The target is the type IV pilus biogenesis/stability protein PilW: MTRCPRSPGLTQAPAVAVLLGTLWLAGCASQAGPFNGGEENPGDAYTQLGIAYLERGNLQRAMSSLDRALQMAPDDAEALQAMAMVYQRQGESELADETFRRALDADTDFTRARNNYAAFLYDRGRIREACDQLEQATRDTQYANRAQLFANLGQCQRELGDLDAARASLTRAQAIDPRSARSYFTLAELEHAQGNHARARNQLEGFMRLAGTSPAALLLARDIARAEGDQAAAAFYTEQLDAANGAP

The starting binder is a nanobody, numbered sequentially like the target: DVQLVESGGGLVHPGGSLRLSCAASGRTSGINATGWFRQAPGKDREFVAAIERIGGVTYYADSVQGRFTISRDNDKNSVYLQMNSLKPEDTAVYYCAAFRSPFTVYYAESADYWGRGTQVTVSS

Backbone model:
Amino acid sequence: MTRCPRSPGLTQAPAVAVLLGTLWLAGCASQAGPFNGGEENPGDAYTQLGIAYLERGNLQRAMSSLDRALQMAPDDAEALQAMAMVYQRQGESELADETFRRALDADTDFTRARNNYAAFLYDRGRIREACDQLEQATRDTQYANRAQLFANLGQCQRELGDLDAARASLTRAQAIDPRSARSYFTLAELEHAQGNHARARNQLEGFMRLAGTSPAALLLARDIARAEGDQAAAAFYTEQLDAANGAP
Amino acid sequence: DVQLVESGGGLVHPGGSLRLSCAASGRTSGINATGWFRQAPGKDREFVAAIERIGGVTYYADSVQGRFTISRDNDKNSVYLQMNSLKPEDTAVYYCAAFRSPFTVYYAESADYWGRGTQVTVSS
Repeated sequence: MTRCPRSPGLTQAPAVAVLLGTLWLAGCASQAGPFNGGEENPGDAYTQLGIAYLERGNLQRAMSSLDRALQMAPDDAEALQAMAMVYQRQGESELADETFRRALDADTDFTRARNNYAAFLYDRGRIREACDQLEQATRDTQYANRAQLFANLGQCQRELGDLDAARASLTRAQAIDPRSARSYFTLAELEHAQGNHARARNQLEGFMRLAGTSPAALLLARDIARAEGDQAAAAFYTEQLDAANGAP
Repeated sequence: DVQLVESGGGLVHPGGSLRLSCAASGRTSGINATGWFRQAPGKDREFVAAIERIGGVTYYADSVQGRFTISRDNDKNSVYLQMNSLKPEDTAVYYCAAFRSPFTVYYAESADYWGRGTQVTVSS
């Protein structure tokens, strides 16, 4: 839903003469009127329709619409990315992989598709490839959720075992957006695993201020307190965990 | 497969509160994040909040940060959205969404499963 939705209410102009079917789009027609040289290809309407079906979980209609879009514009990166998502949900992993790569070949600066491809790769256990895609995605300095790209990269690098890179990526996410809760939690885990318990505690406190005290956060807080030899804090977090779980 | 059922929507005055629920059933083991999107008439679906299954890491849109709280009850396979200090601009249909990966929780097109939605109306 990244485009002007079809507007049943917005196509009505007040005080305009009675409109027939073609005039029902008058308001949207001024938005969807003649295409200029900077506008999208002729298959754009089919691409938008396919994405809308994908968002509603109607894979068959999404595929049909995107097939028509790709018949009109075989290298439309947005249509290719959406078709890859359809293949991914159908479990067609080889087709999804090929179609993601076609989308990124057609538009090497398509950061959202690159992040989606990284998520696909990560889910399939292709961690190094996922990290490579995320590293490229983080270079887009104009991407609105760039902090999240760095947080995803740090998570990926941690899974790969590249802990120095993971720390750098998570720290960068925090610098871009201090409200990135994922970065605090993952960095707390990483620092704790590396024996930096005071830094782990500081990061976890930051997480809990942003996101509250989940069972996972309480478990990590207890483990950090134990590692620091703070028996009072460890006992406190143990009691909080027991209360949360309802254990007798 | 996976089914998501929302509840808890309704009509409320500005400044009021509502609590939305999303109950998941079916093969939920592959779901690693659950969240909420909303759609006002004539607008695109927009991200509201999400929570990861493991670790309980939360995500919020800037427009709701500090007012909305997402939480998870693993025993009930349910995710909740506590909405406080509601404003007329929060009026929308709220949809529960489930994701195989937390990398993409901001993007409606990346959701693997959707609920049918529940209406929230904040009258001025």

All structures and binding outcomes here are computed predictions rather than measurements.

The first replacement is F103->W in the binder's CDR3. F103 rests against the target's A119, Y122, L134, N152 and Q155, with backbone hydrogen bonds to N115 and N152. Predicted binding surpasses that of the starting design, so this becomes the running best. Tryptophan keeps those contacts, reaches the target's A118 and C156, and hydrogen-bonds to Q155. The larger ring probably fills this partly hydrophobic pocket more completely.

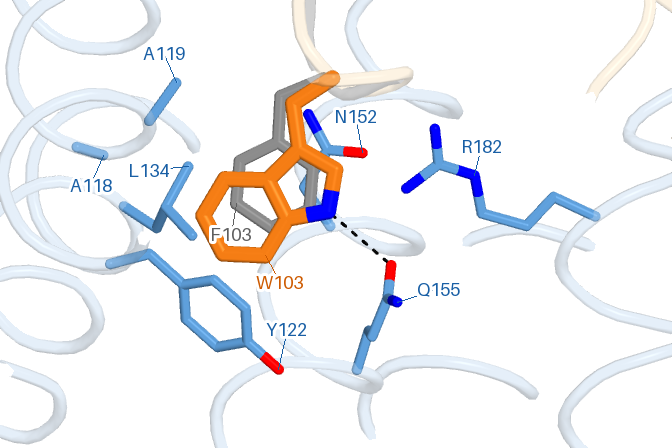
F103->W among the target's A118, A119, Y122, L134 and Q155, with the old side chain gray, the new one orange and target residues blue. In every panel, a dashed line is a polar contact in that particular model; the text follows the consensus of the predictions, so the two can differ.

Next is Y107->K, also in CDR3, where tyrosine lies against the target's R112 and hydrogen-bonds to Y143. Once it is made, the binder is expected to grip far more loosely than the running best. No reliable bound arrangement emerges, but a positive charge beside R112 is a plausible cause.

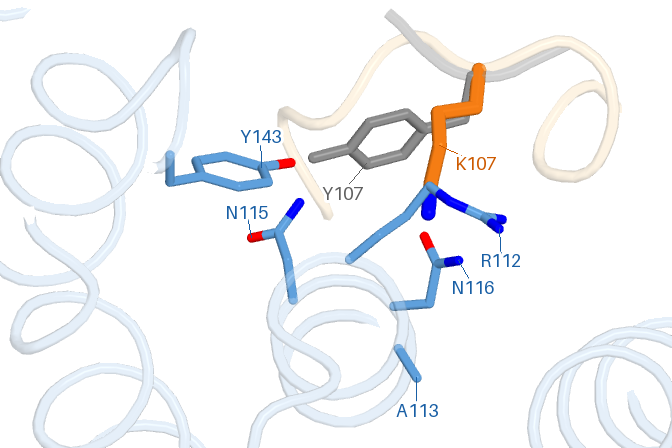
Y107->K laid onto the earlier design's pose, near the target's R112 and Y143.

Y106->G removes the neighboring ring, which sits against the target's N145 and Q148. For this variant, the modelled interface binds worse. Glycine makes no lasting contact, and a few gains elsewhere apparently fail to compensate for the missing side chain.

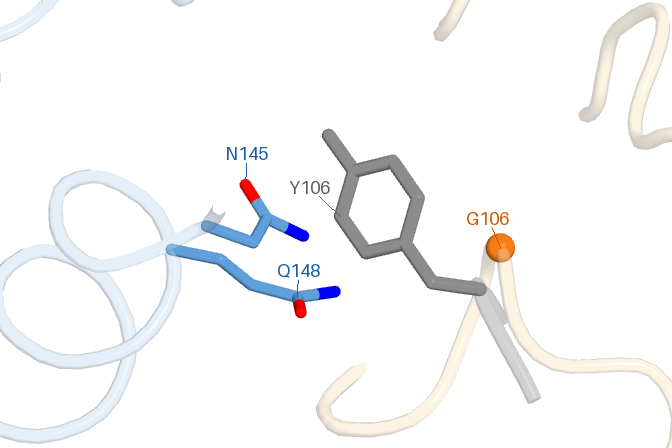
Y106->G beside the target's N145 and Q148.

W103->T puts a small polar residue where tryptophan occupies the target's pocket around A119, Y122 and L134. In its presence, predicted binding is greatly diminished. The binder cannot be placed with any certainty, which suggests that a large ring here anchors the loop.

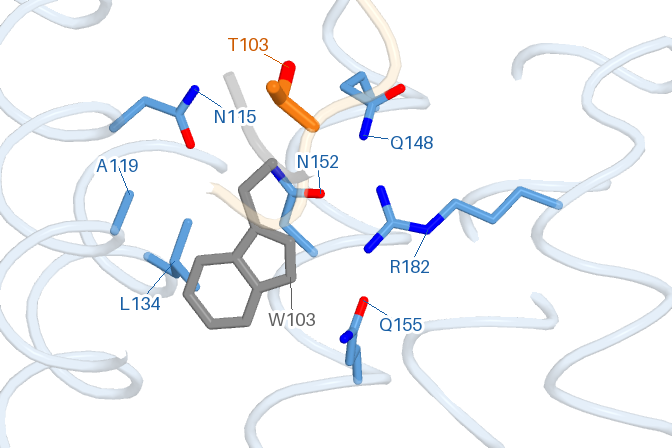
W103->T with the target's N115, A119, L134, N152 and Q155.

A108->M lengthens a CDR3 side chain that touches the target's E55. The computed interaction is undermined. Methionine still meets only E55, so the added greasy bulk seems to gain nothing beside this charged residue.

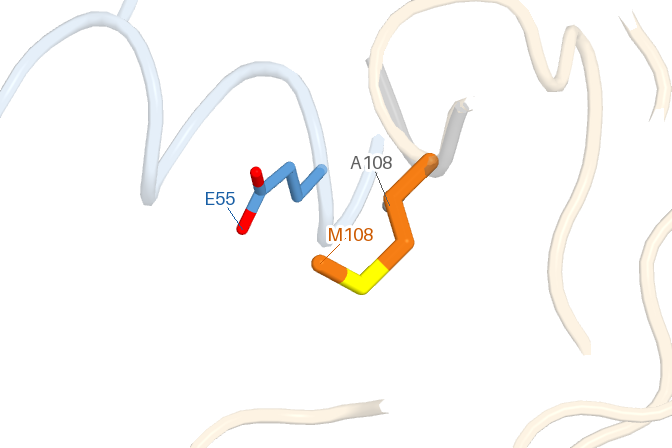
A108->M next to the target's E55.

E109->Q neutralizes a CDR3 glutamate that forms a salt bridge with the target's R112 but also lies near its negative E55. The replacement appears inconsequential for predicted binding and is not kept. Glutamine hydrogen-bonds to the target's Q81 and R112 and touches I51, while the binder's R100 loses its salt bridge to the target's D123. Relieved repulsion and new hydrogen bonds may offset the lost charge pairs.

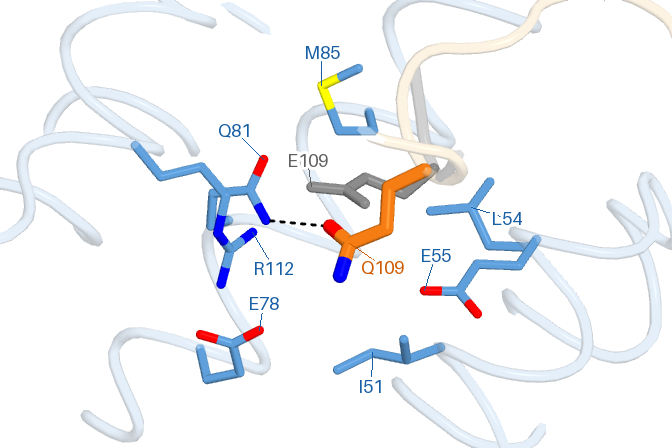
E109->Q among the target's I51, E55, Q81 and R112.

T104->H replaces a CDR3 threonine nestled against the target's N116. Predicted binding trails far behind that of the running best. Histidine keeps the contact and even adds a hydrogen bond to N116, so the contacts don't explain the drop. The ring may be too bulky for this spot.

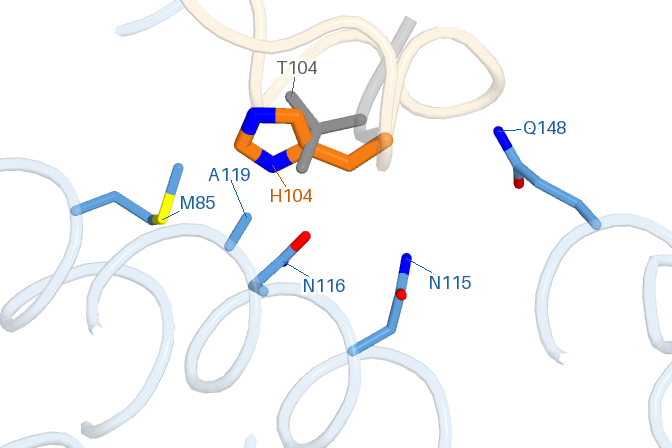
T104->H near the target's N115, N116 and A119.

Y106->F takes only the hydroxyl off the tyrosine lying on the target's N145 and Q148. The binder is then expected to hold on far more loosely, and no dependable pose is found. The hydroxyl may suit these polar neighbors, but that doesn't explain why phenylalanine fares worse than glycine, which also lacks it.

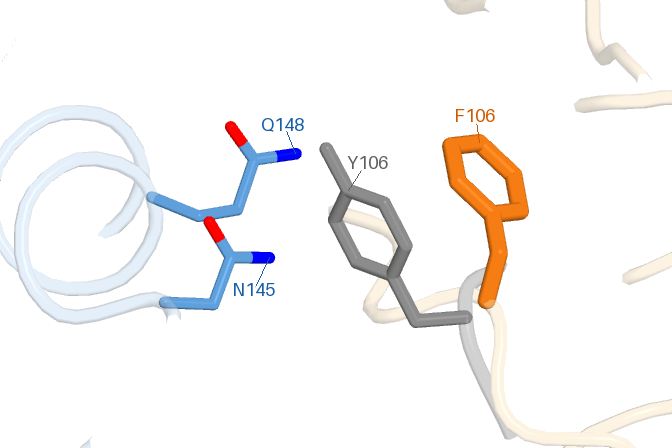
Y106->F alongside the target's N145 and Q148.

In CDR2, E52->D shortens the side chain that forms a salt bridge with the target's R182. The modelled interface binds worse. Aspartate only grazes R182, so the charge seems to need glutamate's extra carbon to reach its partner.

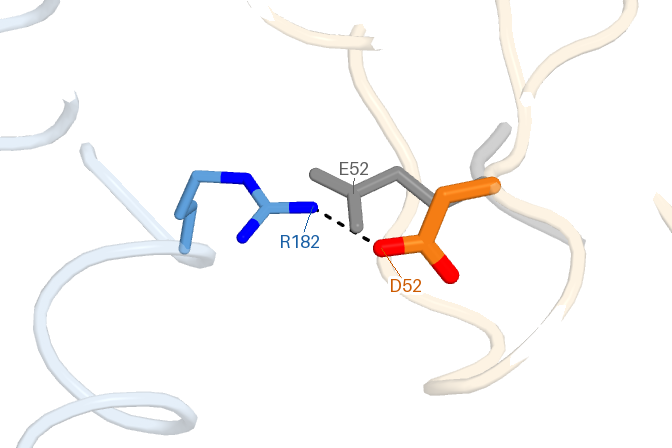
E52->D facing the target's R182.

V57->I adds a carbon to a CDR2 residue resting on the target's A181, R182, F185 and F207. With it, predicted binding is enhanced, and the design carrying W103 and I57 becomes the running best. Isoleucine touches the same residues and probably fits the two aromatic rings more snugly, although the binder's W103 loses its backbone hydrogen bond to the target's N152.

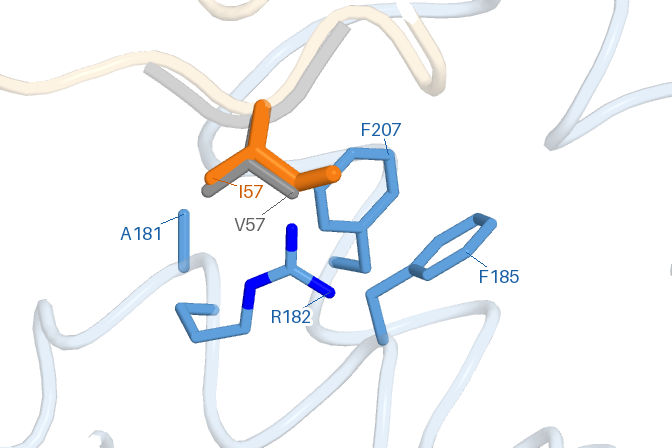
V57->I against the target's A181, R182, F185 and F207.

Nearby, G55->L adds a side chain to a glycine whose backbone hydrogen-bonds to the target's S214. The computed interaction is essentially undisturbed, and glycine stays. Leucine reaches the target's F185 and F207, but the S214 bond goes and the binder's I57 loses touch with F185. With other contacts also shifting, this looks like an even trade.

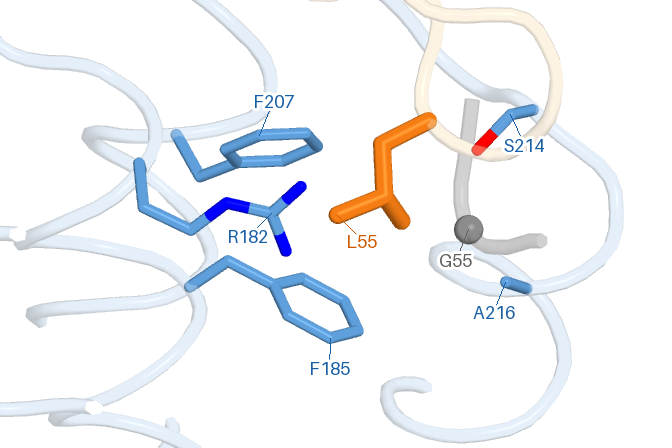
G55->L near the target's F185, F207 and S214.

The next design combines T58->L + Y59->F + Y106->R + E109->Q. In CDR2, T58 touches the target's A211, and Y59 brushes Q148 and R182. In CDR3, Y106 lies on the target's N145 and Q148, while E109 pairs with R112 and hydrogen-bonds to Q81. The set appears highly detrimental to predicted binding.

L58 stays on the target's A211, F59 settles against R182, and Q109 hydrogen-bonds to Q81 and R112, but R106 hardly reaches N145 and Q148. Losing Y106 is a reasonable suspect given the earlier replacements there, though this design cannot isolate it.

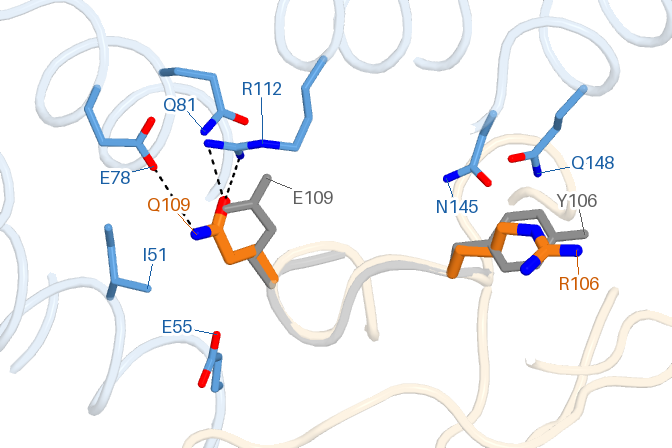
Y106->R and E109->Q with the target's Q81, R112, N145 and Q148.

Another combination is G56->P + I57->P + Y106->F + E109->K. The binder's G56 skims the target's F207, A211 and S214, I57 covers the F185/F207 patch, Y106 meets N145 and Q148, and E109 pairs with R112. Predicted binding falls far short of the running best, and no trustworthy complex emerges. Adjacent prolines could distort CDR2, lysine could repel R112, and Y106->F already fares badly alone, so the blame cannot be apportioned.

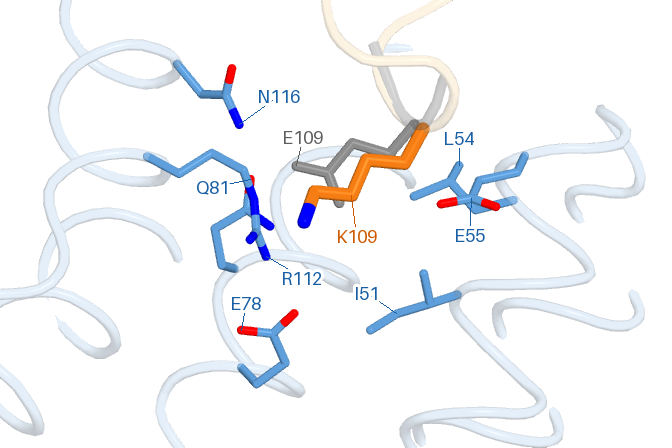
E109->K laid onto the earlier design's pose, near the target's E55, E78, Q81 and R112.

Y59->F now comes alone, removing the hydroxyl from a tyrosine in marginal contact with the target's Q148 and R182. The binder is expected to grip more loosely than the running best. Phenylalanine makes fuller contact with both, while the binder's Y107 loses a hydrogen bond to the target's N145. These shifts don't clearly account for the result.

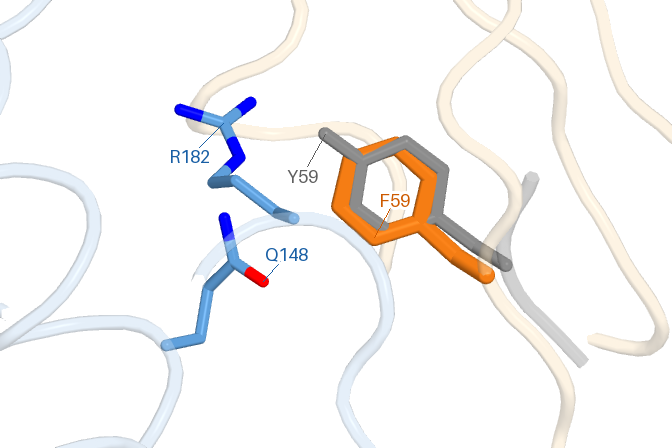
Y59->F beside the target's Q148 and R182.

S101->N + P102->T + Y107->D + S110->A reworks CDR3. S101 barely reaches the target's A119, and P102 makes a backbone hydrogen bond to Q148. Y107 lies on the target's R112 and hydrogen-bonds to Y143 and N145, while S110 hydrogen-bonds to N116. For this variant, the modelled interface binds better, and all four replacements are kept.

N101 hydrogen-bonds to the target's D123 and the backbone of A119. D107 forms a salt bridge with the target's R112 and hydrogen-bonds to N116, while T102 and A110 make only faint contact. The binder's W103 regains its backbone bond to the target's N152 but loses the hydrogen bond to Q155. An acid beside R112 makes sense given how lysine fares at 107, but no single replacement can take the credit.

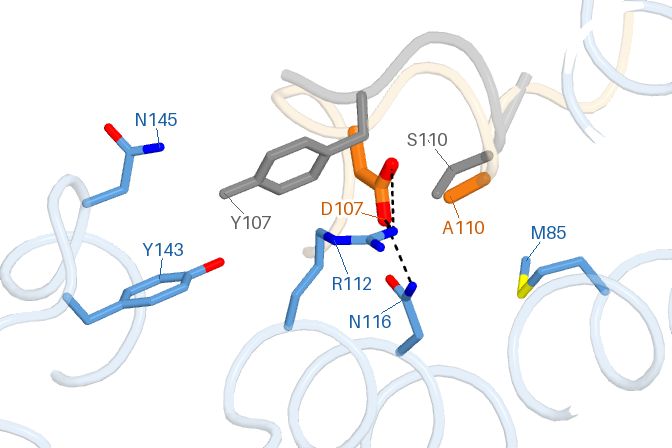
Y107->D and S110->A with the target's M85, R112, N116 and Y143.

That design is the overall best, predicted to bind far better than the start and with a confidently modelled interface. It carries V57->I + S101->N + P102->T + F103->W + Y107->D + S110->A: DVQLVESGGGLVHPGGSLRLSCAASGRTSGINATGWFRQAPGKDREFVAAIERIGGITYYADSVQGRFTISRDNDKNSVYLQMNSLKPEDTAVYYCAAFRNTWTVYDAEAADYWGRGTQVTVSS

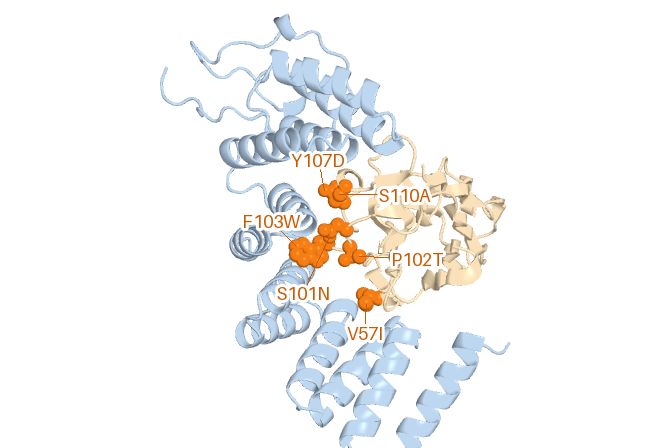
The whole final complex, with the target pale blue, the binder pale orange and side chains that differ from the start as orange spheres.

For PilW, the predictions favor two hydrophobic anchors on the binder: a large aromatic at 103, preferably tryptophan, in the target's A119/Y122/L134 pocket, and isoleucine at 57 against its F185 and F207. Around these, they favor glutamate at 52 to reach the target's R182, tyrosine at 106 and 59, and compact residues at 104 and 108. Aspartate at 107 facing the target's R112 and asparagine at 101 facing D123 look useful, though they are supported only as part of a group. Position 109 accepts glutamate or glutamine, and 55 accepts glycine or leucine.

The predictions argue against placing lysine near the target's R112, shrinking the binder's residues at 103 or 52, adding bulk at 104 or 108, and swapping tyrosine 59 or 106 for phenylalanine, however conservative that looks.